The target is a SAF domain-containing protein from Actinoplanes lutulentus, possibly just one domain of it.

Target sequence: MVGVPVRLADPTALTLVRAGQRVDLLHPGDPGTAVASNALVLEVSGKGDPTTGGLLLALRPDEAERAVAAADQGFAILIRPG

Starting nanobody binder, numbered sequentially along the chain: QVQLVESGGGVVQAGGSLRLSCAASGSISNIKRVAWYRQAPGNVRRLVAAILLRSGDTNYEDSVRGRFTISRDNAENTVSLQMNSLKPEDTAIYYCNVWFFINGVIRPNDSWGQGTQVTVSS

All structures and effects described here come from computational predictions of the binding interface, not from measurements.

## Candidate 1: I106M

Does I106M favour binding or disfavour it?

Prediction: It strongly disfavours it.

In the starting binder, Ile106 of CDR3 rests against the target's Val2 and Val68 and forms a backbone hydrogen bond with its Gly3. With methionine, no reliable binding pose emerges. A compact, branched side chain may fit between these valines better than a longer, flexible one. The starting design stays.

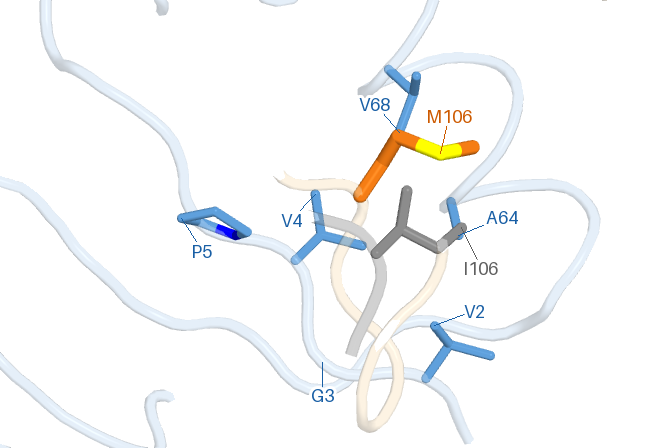
I106M laid onto the earlier pose near the target's Val2, Gly3 and Val68, with the old side chain gray, the new one orange and target residues blue. Only one of the repeated predictions is pictured each time, with dashes for its possible hydrogen bonds; the discussion ignores those that don't recur across predictions.

## Candidate 2: S55N/N109D

After S55N/N109D, does binding to the target go down?

Prediction: Yes, it goes down sharply.

Neither the binder's Ser55 in CDR2 nor its Asn109 in CDR3 has a lasting contact with the target, yet the candidate has no dependable pose. The contacts do not explain this, and neither mutation can be singled out. Both are dropped.

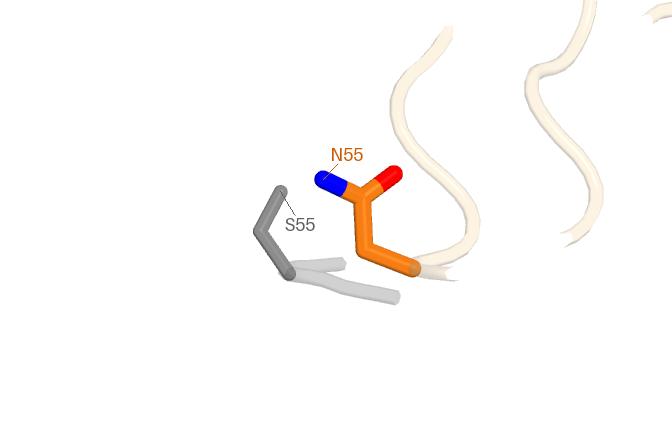
S55N, with no target residue near enough to draw.

## Candidate 3: K32R/G104R

Does K32R/G104R strengthen binding to the target?

Prediction: Yes, it strengthens binding.

In CDR3, Arg104 keeps the backbone hydrogen bond that glycine made with the target's Gly3 and adds a hydrogen bond to the backbone of the target's Met1. In CDR1, Lys32 had no stable contact, while Arg32 grazes the target's Glu65. The binder's Arg54 loses its salt bridge to that glutamate.

The new bond may contribute, but the mutations arrive together, so credit cannot be divided. This becomes the best design so far.

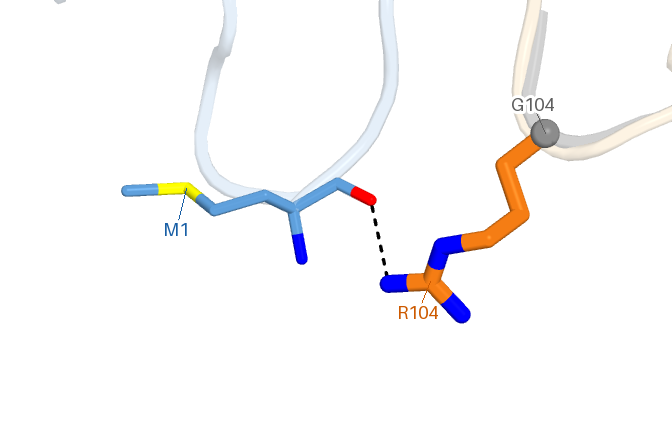
G104R beside the target's Met1.

## Candidate 4: R104Y

Is R104Y favourable or unfavourable for binding?

Prediction: Highly unfavourable.

The binder's Arg104 hydrogen-bonds to the backbone of the target's Met1 and Gly3. With tyrosine, the complex cannot be placed with confidence. A rigid ring may be a poor substitute for arginine's flexible reach toward the end of the target chain. Arg104 stays.

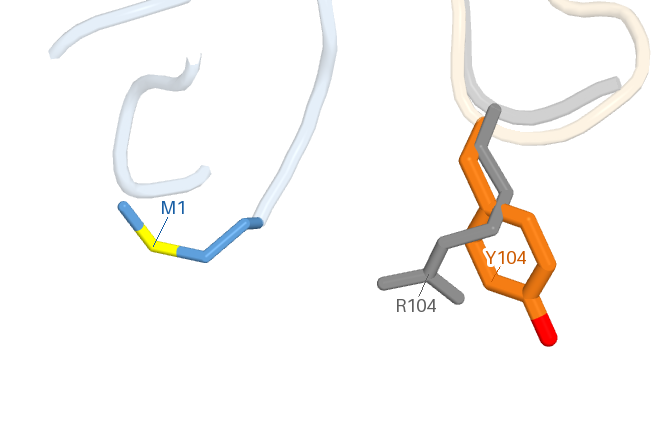
R104Y near the target's Met1.

## Candidate 5: R104V

Does binding drop after the R104V mutation?

Prediction: Yes, it drops steeply.

Valine's side chain cannot donate the binder's hydrogen bond to the target's Met1, and no trustworthy pose results. Glycine lacked that bond too and still gave a pose, so valine's branching may also strain the loop where it pairs with the target's Gly3. The mutation is set aside.

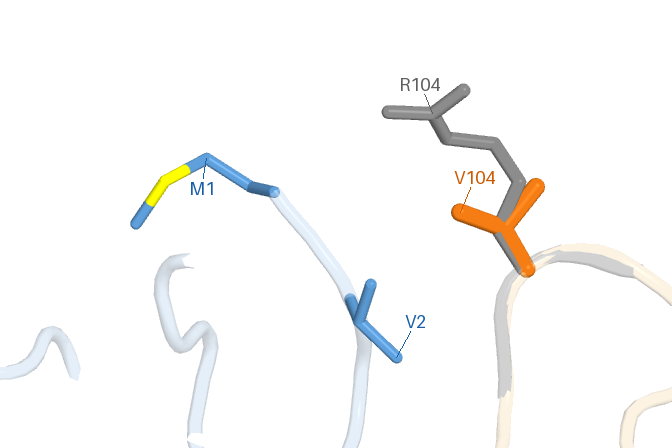
R104V with the target's Met1 and Val2.

## Candidate 6: R33V

Does R33V make the binder hold the target more tightly?

Prediction: No, binding gets much weaker.

The binder's Arg33 in CDR1 lies against the target's helical Val68, hydrogen-bonds to its backbone and forms a salt bridge with the target's Asp72. Valine leaves the pose uncertain, probably because it has neither the length nor the charge for these interactions. Arg33 is retained.

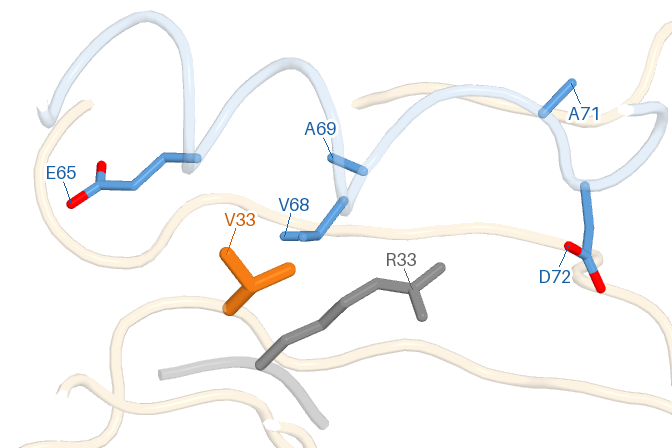
R33V facing the target's Glu65, Val68, Ala69, Ala71 and Asp72.

## Candidate 7: V105S

Does V105S help binding or hinder it?

Prediction: It hinders it greatly.

The binder's Val105 in CDR3 sits against the target's Gly3, and serine yields no reliable pose. Glycine leaves the target's strand exposed, and valine may cover it better than a small polar residue does. Valine also tends to support an extended backbone. Val105 stays.

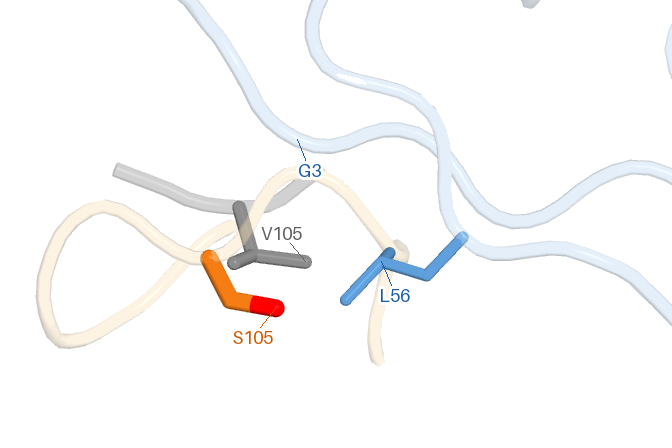
V105S laid onto the earlier pose, near the target's Gly3 and Leu56.

## Candidate 8: R33E/F101Y

With R33E/F101Y, does binding go down?

Prediction: Yes, by a large margin.

The binder's Arg33 pairs with the target's Asp72, and its Phe101 in CDR3 leans on the target's Val2. The candidate has no convincing pose. Glutamate could be repelled by Asp72, while tyrosine adds a polar hydroxyl near a nonpolar contact. Their effects cannot be separated here, and neither is kept.

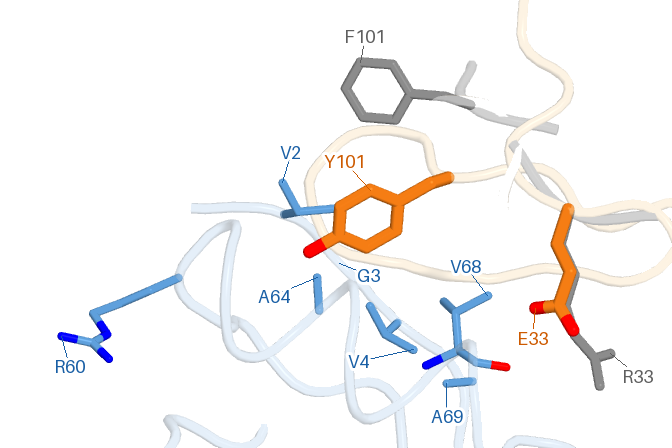
R33E/F101Y laid onto the earlier pose, with target residues including Val2, Val68 and Ala69.

## Candidate 9: R33L

Does R33L strengthen binding?

Prediction: No, binding gets weaker.

The binder's Leu33 touches the target's Glu65 and Val68, but arginine's hydrogen bond and salt bridge are gone, and the pose shifts. The binder's Arg32 now packs and forms a salt bridge with Glu65, and its Leu47 gains a backbone hydrogen bond to the target's Asp72. Meanwhile, the binder's Tyr37 loses Asp72, and its Leu52 leaves the target's Ala69.

The new contacts apparently fail to replace the charged anchor, so Arg33 remains.

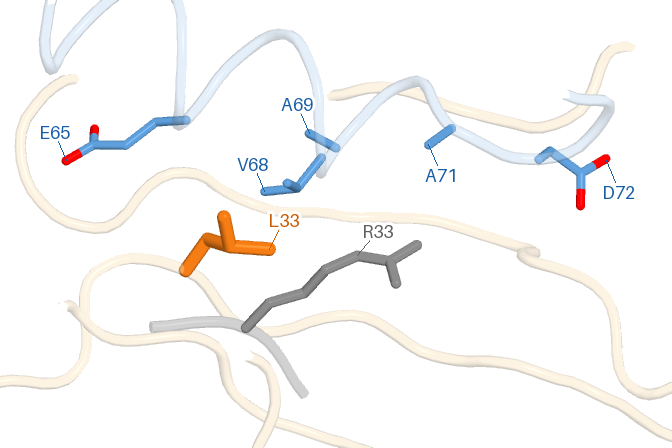
R33L among the target's Glu65, Val68, Ala69, Ala71 and Asp72.

## Candidate 10: R33Y

Does R33Y favour binding or disfavour it?

Prediction: It heavily disfavours it.

Tyrosine can donate a hydrogen bond, but it cannot reproduce the salt bridge from the binder's Arg33 to the target's Asp72. No dependable pose is found, suggesting that size and polarity cannot stand in for positive charge. The best design so far is unchanged.

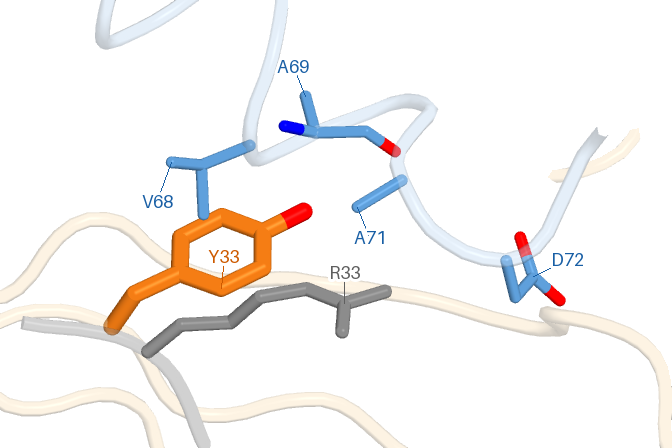
R33Y next to the target's Val68, Ala69, Ala71 and Asp72.

## Candidate 11: L52D

After L52D, is binding to the target reduced?

Prediction: Yes, greatly reduced.

The binder's Leu52 in CDR2 rests on the target's Ala69. Aspartate leaves the complex without a clear pose. It probably suits this nonpolar spot poorly, and it brings negative charge toward a target helix that already carries Glu65. Leu52 is kept.

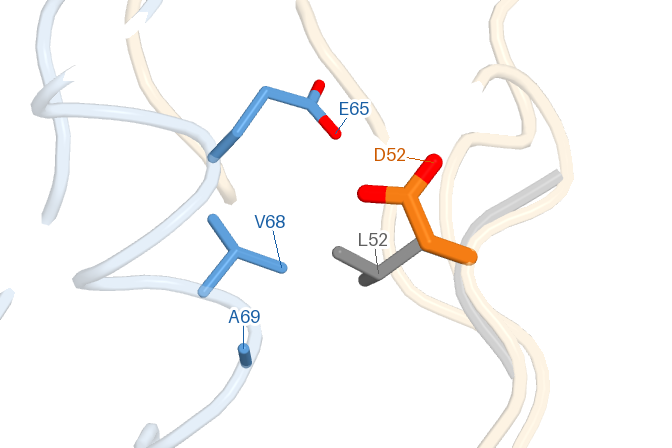
L52D laid onto the earlier pose, near the target's Glu65, Val68 and Ala69.

## Candidate 12: R107F

Does R107F tighten binding?

Prediction: No, binding becomes far weaker.

The binder's Arg107 in CDR3 only brushes the target's Pro5 and Leu56. Phenylalanine might seem a natural partner for them, but it gives no reliable pose. Such light contacts do not explain so large a loss, though arginine's flexibility or charge may matter. Arg107 stays.

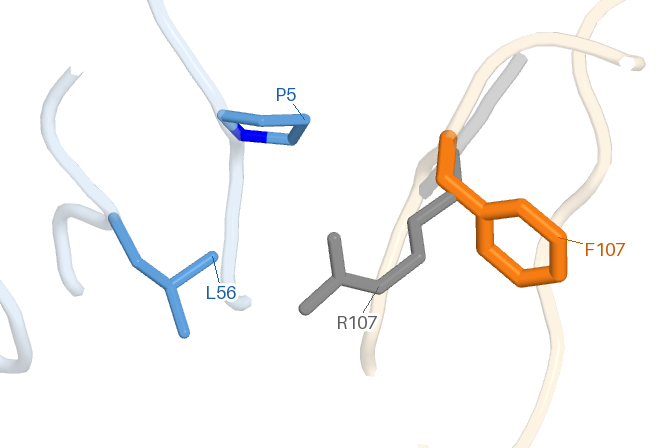
R107F beside the target's Pro5 and Leu56.

## Candidate 13: S55P/I106E

Does S55P/I106E work for binding or against it?

Prediction: Strongly against it.

The binder's Ser55 now just grazes the target's Glu65, while its Ile106 sits against the target's Val2 and Val68. With both replaced, the pose is uncertain. Proline may distort CDR2, and glutamate would put a charge between nonpolar residues. Either could be responsible, and both are discarded.

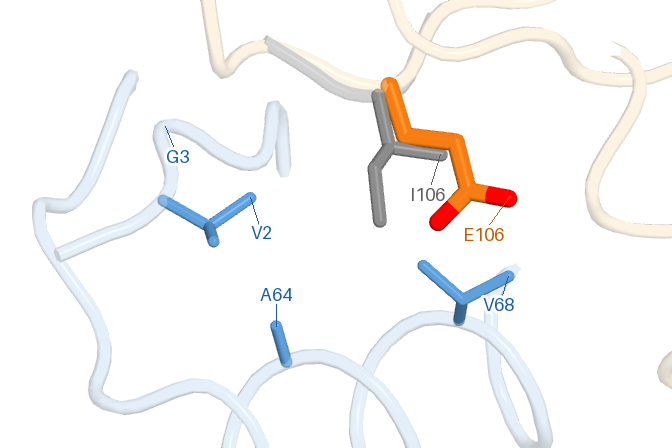
I106E laid onto the earlier pose, with the target's Val2, Gly3, Ala64 and Val68.

## Candidate 14: W99M

Does binding fall after W99M?

Prediction: Yes, it falls.

The binder's Trp99 in CDR3 spans the target's Pro5, Val68 and Ala71, whereas methionine reaches only Ala71. The binder's Ile106 gains contact with the target's Val4 and Pro5, but this seems not to make up for the broad ring. Trp99 is retained.

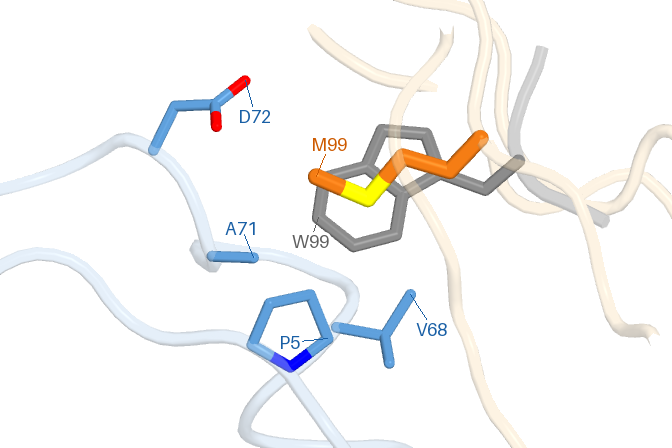
W99M with the target's Pro5, Val68, Ala71 and Asp72.

## Candidate 15: R107L

Does R107L strengthen the binder's grip on the target?

Prediction: No, the grip weakens.

The binder's Leu107 settles against the target's Pro5, which arginine only skimmed, so the contacts do not account for the loss. Together with the phenylalanine result, this suggests the position prefers a charged, flexible residue to a hydrophobic one. Arg107 remains.

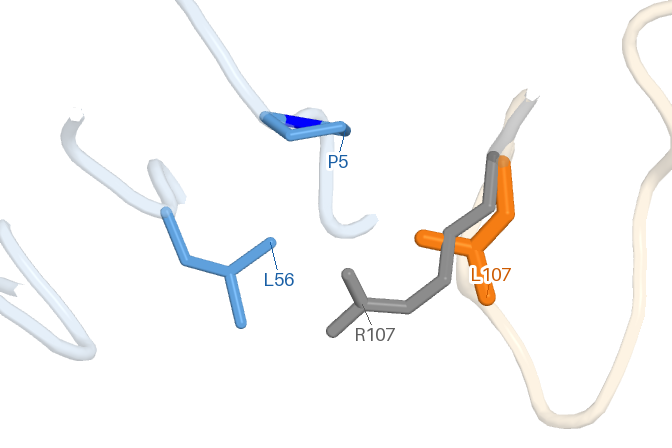
R107L near the target's Pro5 and Leu56.

## Candidate 16: R104M

Does R104M favour binding or disfavour it?

Prediction: It disfavours it.

The binder's Met104 preserves the backbone pairing with the target's Gly3 but loses the hydrogen bond to the target's Met1. A flexible, unbranched chain seems better tolerated than tyrosine or valine, while arginine's charged tip appears to add something more. Arg104 stays.

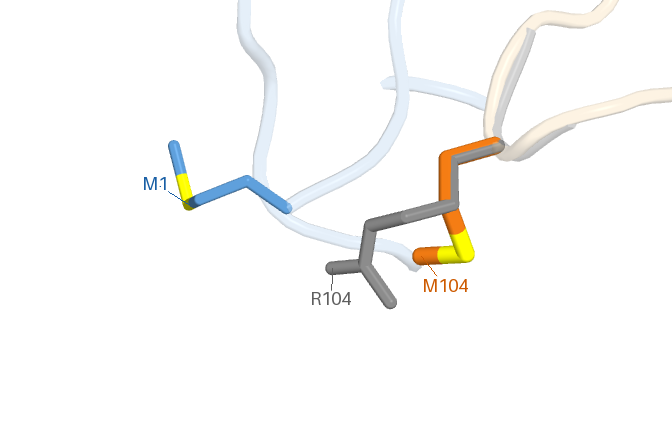
R104M beside the target's Met1.

## Candidate 17: F100L

After F100L, does binding go down?

Prediction: No, it goes up instead.

Neither phenylalanine nor leucine at this CDR3 position makes lasting contact with the target. Elsewhere, the binder's Arg107 now packs against the target's Pro5. The effect is probably indirect, perhaps through how the loop settles. This becomes the best design so far.

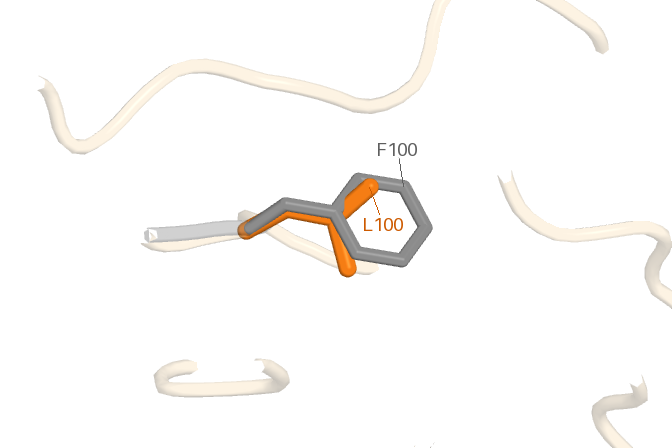
F100L, with no target residue close enough to show.

## Candidate 18: R33K

Does R33K strengthen binding to the target?

Prediction: Yes, it strengthens binding.

Like arginine, the binder's Lys33 lies against the target's Val68, hydrogen-bonds to its backbone and forms a salt bridge with the target's Asp72. The binder's Trp99 loses contact with the target's Pro5. The retained positive charge likely explains why lysine is tolerated, but the contacts do not show why it does better. The mutation is carried forward.

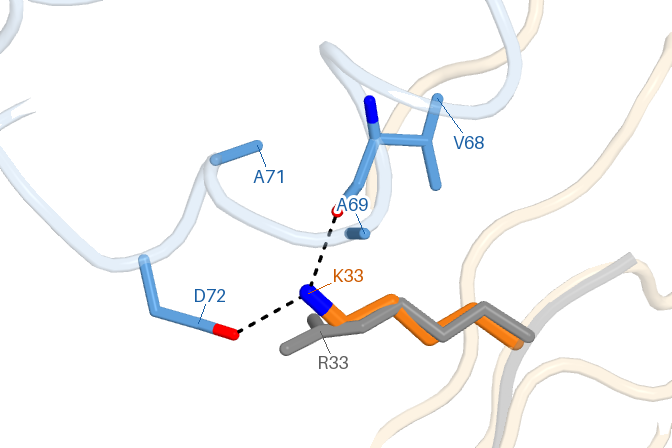
R33K facing the target's Val68, Ala69, Ala71 and Asp72.

## The final design

The best design overall carries K32R/R33K/F100L/G104R. It is predicted to bind far better than the starting nanobody, with a confidently modelled interface.

Final sequence: QVQLVESGGGVVQAGGSLRLSCAASGSISNIRKVAWYRQAPGNVRRLVAAILLRSGDTNYEDSVRGRFTISRDNAENTVSLQMNSLKPEDTAIYYCNVWLFINRVIRPNDSWGQGTQVTVSS

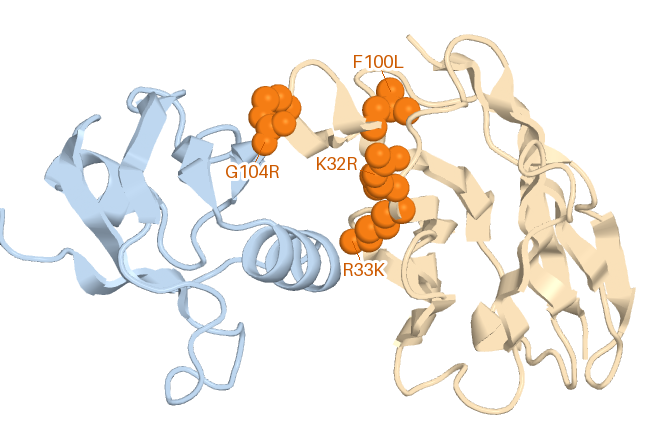
The whole final complex, with the target pale blue, the binder pale orange and the side chains that differ from the start as orange spheres.

## What this target wants

Around the target's helix, the predictions favour a long, positive side chain at binder position 33, with lysine ahead of arginine, to engage the target's Val68 and Asp72. The binder's framework residues Tyr37 and Leu47 also meet Asp72. Nonpolar coverage comes from the binder's Leu52 on the target's Ala69, and from its broad Trp99 on the target's Val68 and Ala71.

Along the target's first strand, they favour a CDR3 that pairs its backbone with the target's Gly3 through binder positions 104 and 106. Arginine suits 104, where it reaches the target's Met1, and branched hydrophobic residues suit 105 and 106. Arginine is preferred at 107, beside the target's Pro5, and leucine over phenylalanine at 100, away from direct contact.

In the binder, the predictions argue against removing the positive charge at 33, 104 or 107, putting aspartate at 52 or serine at 105, and replacing Trp99 or Ile106 with methionine. They also caution against judging by contacts alone, since a candidate can gain some and still be expected to bind more weakly.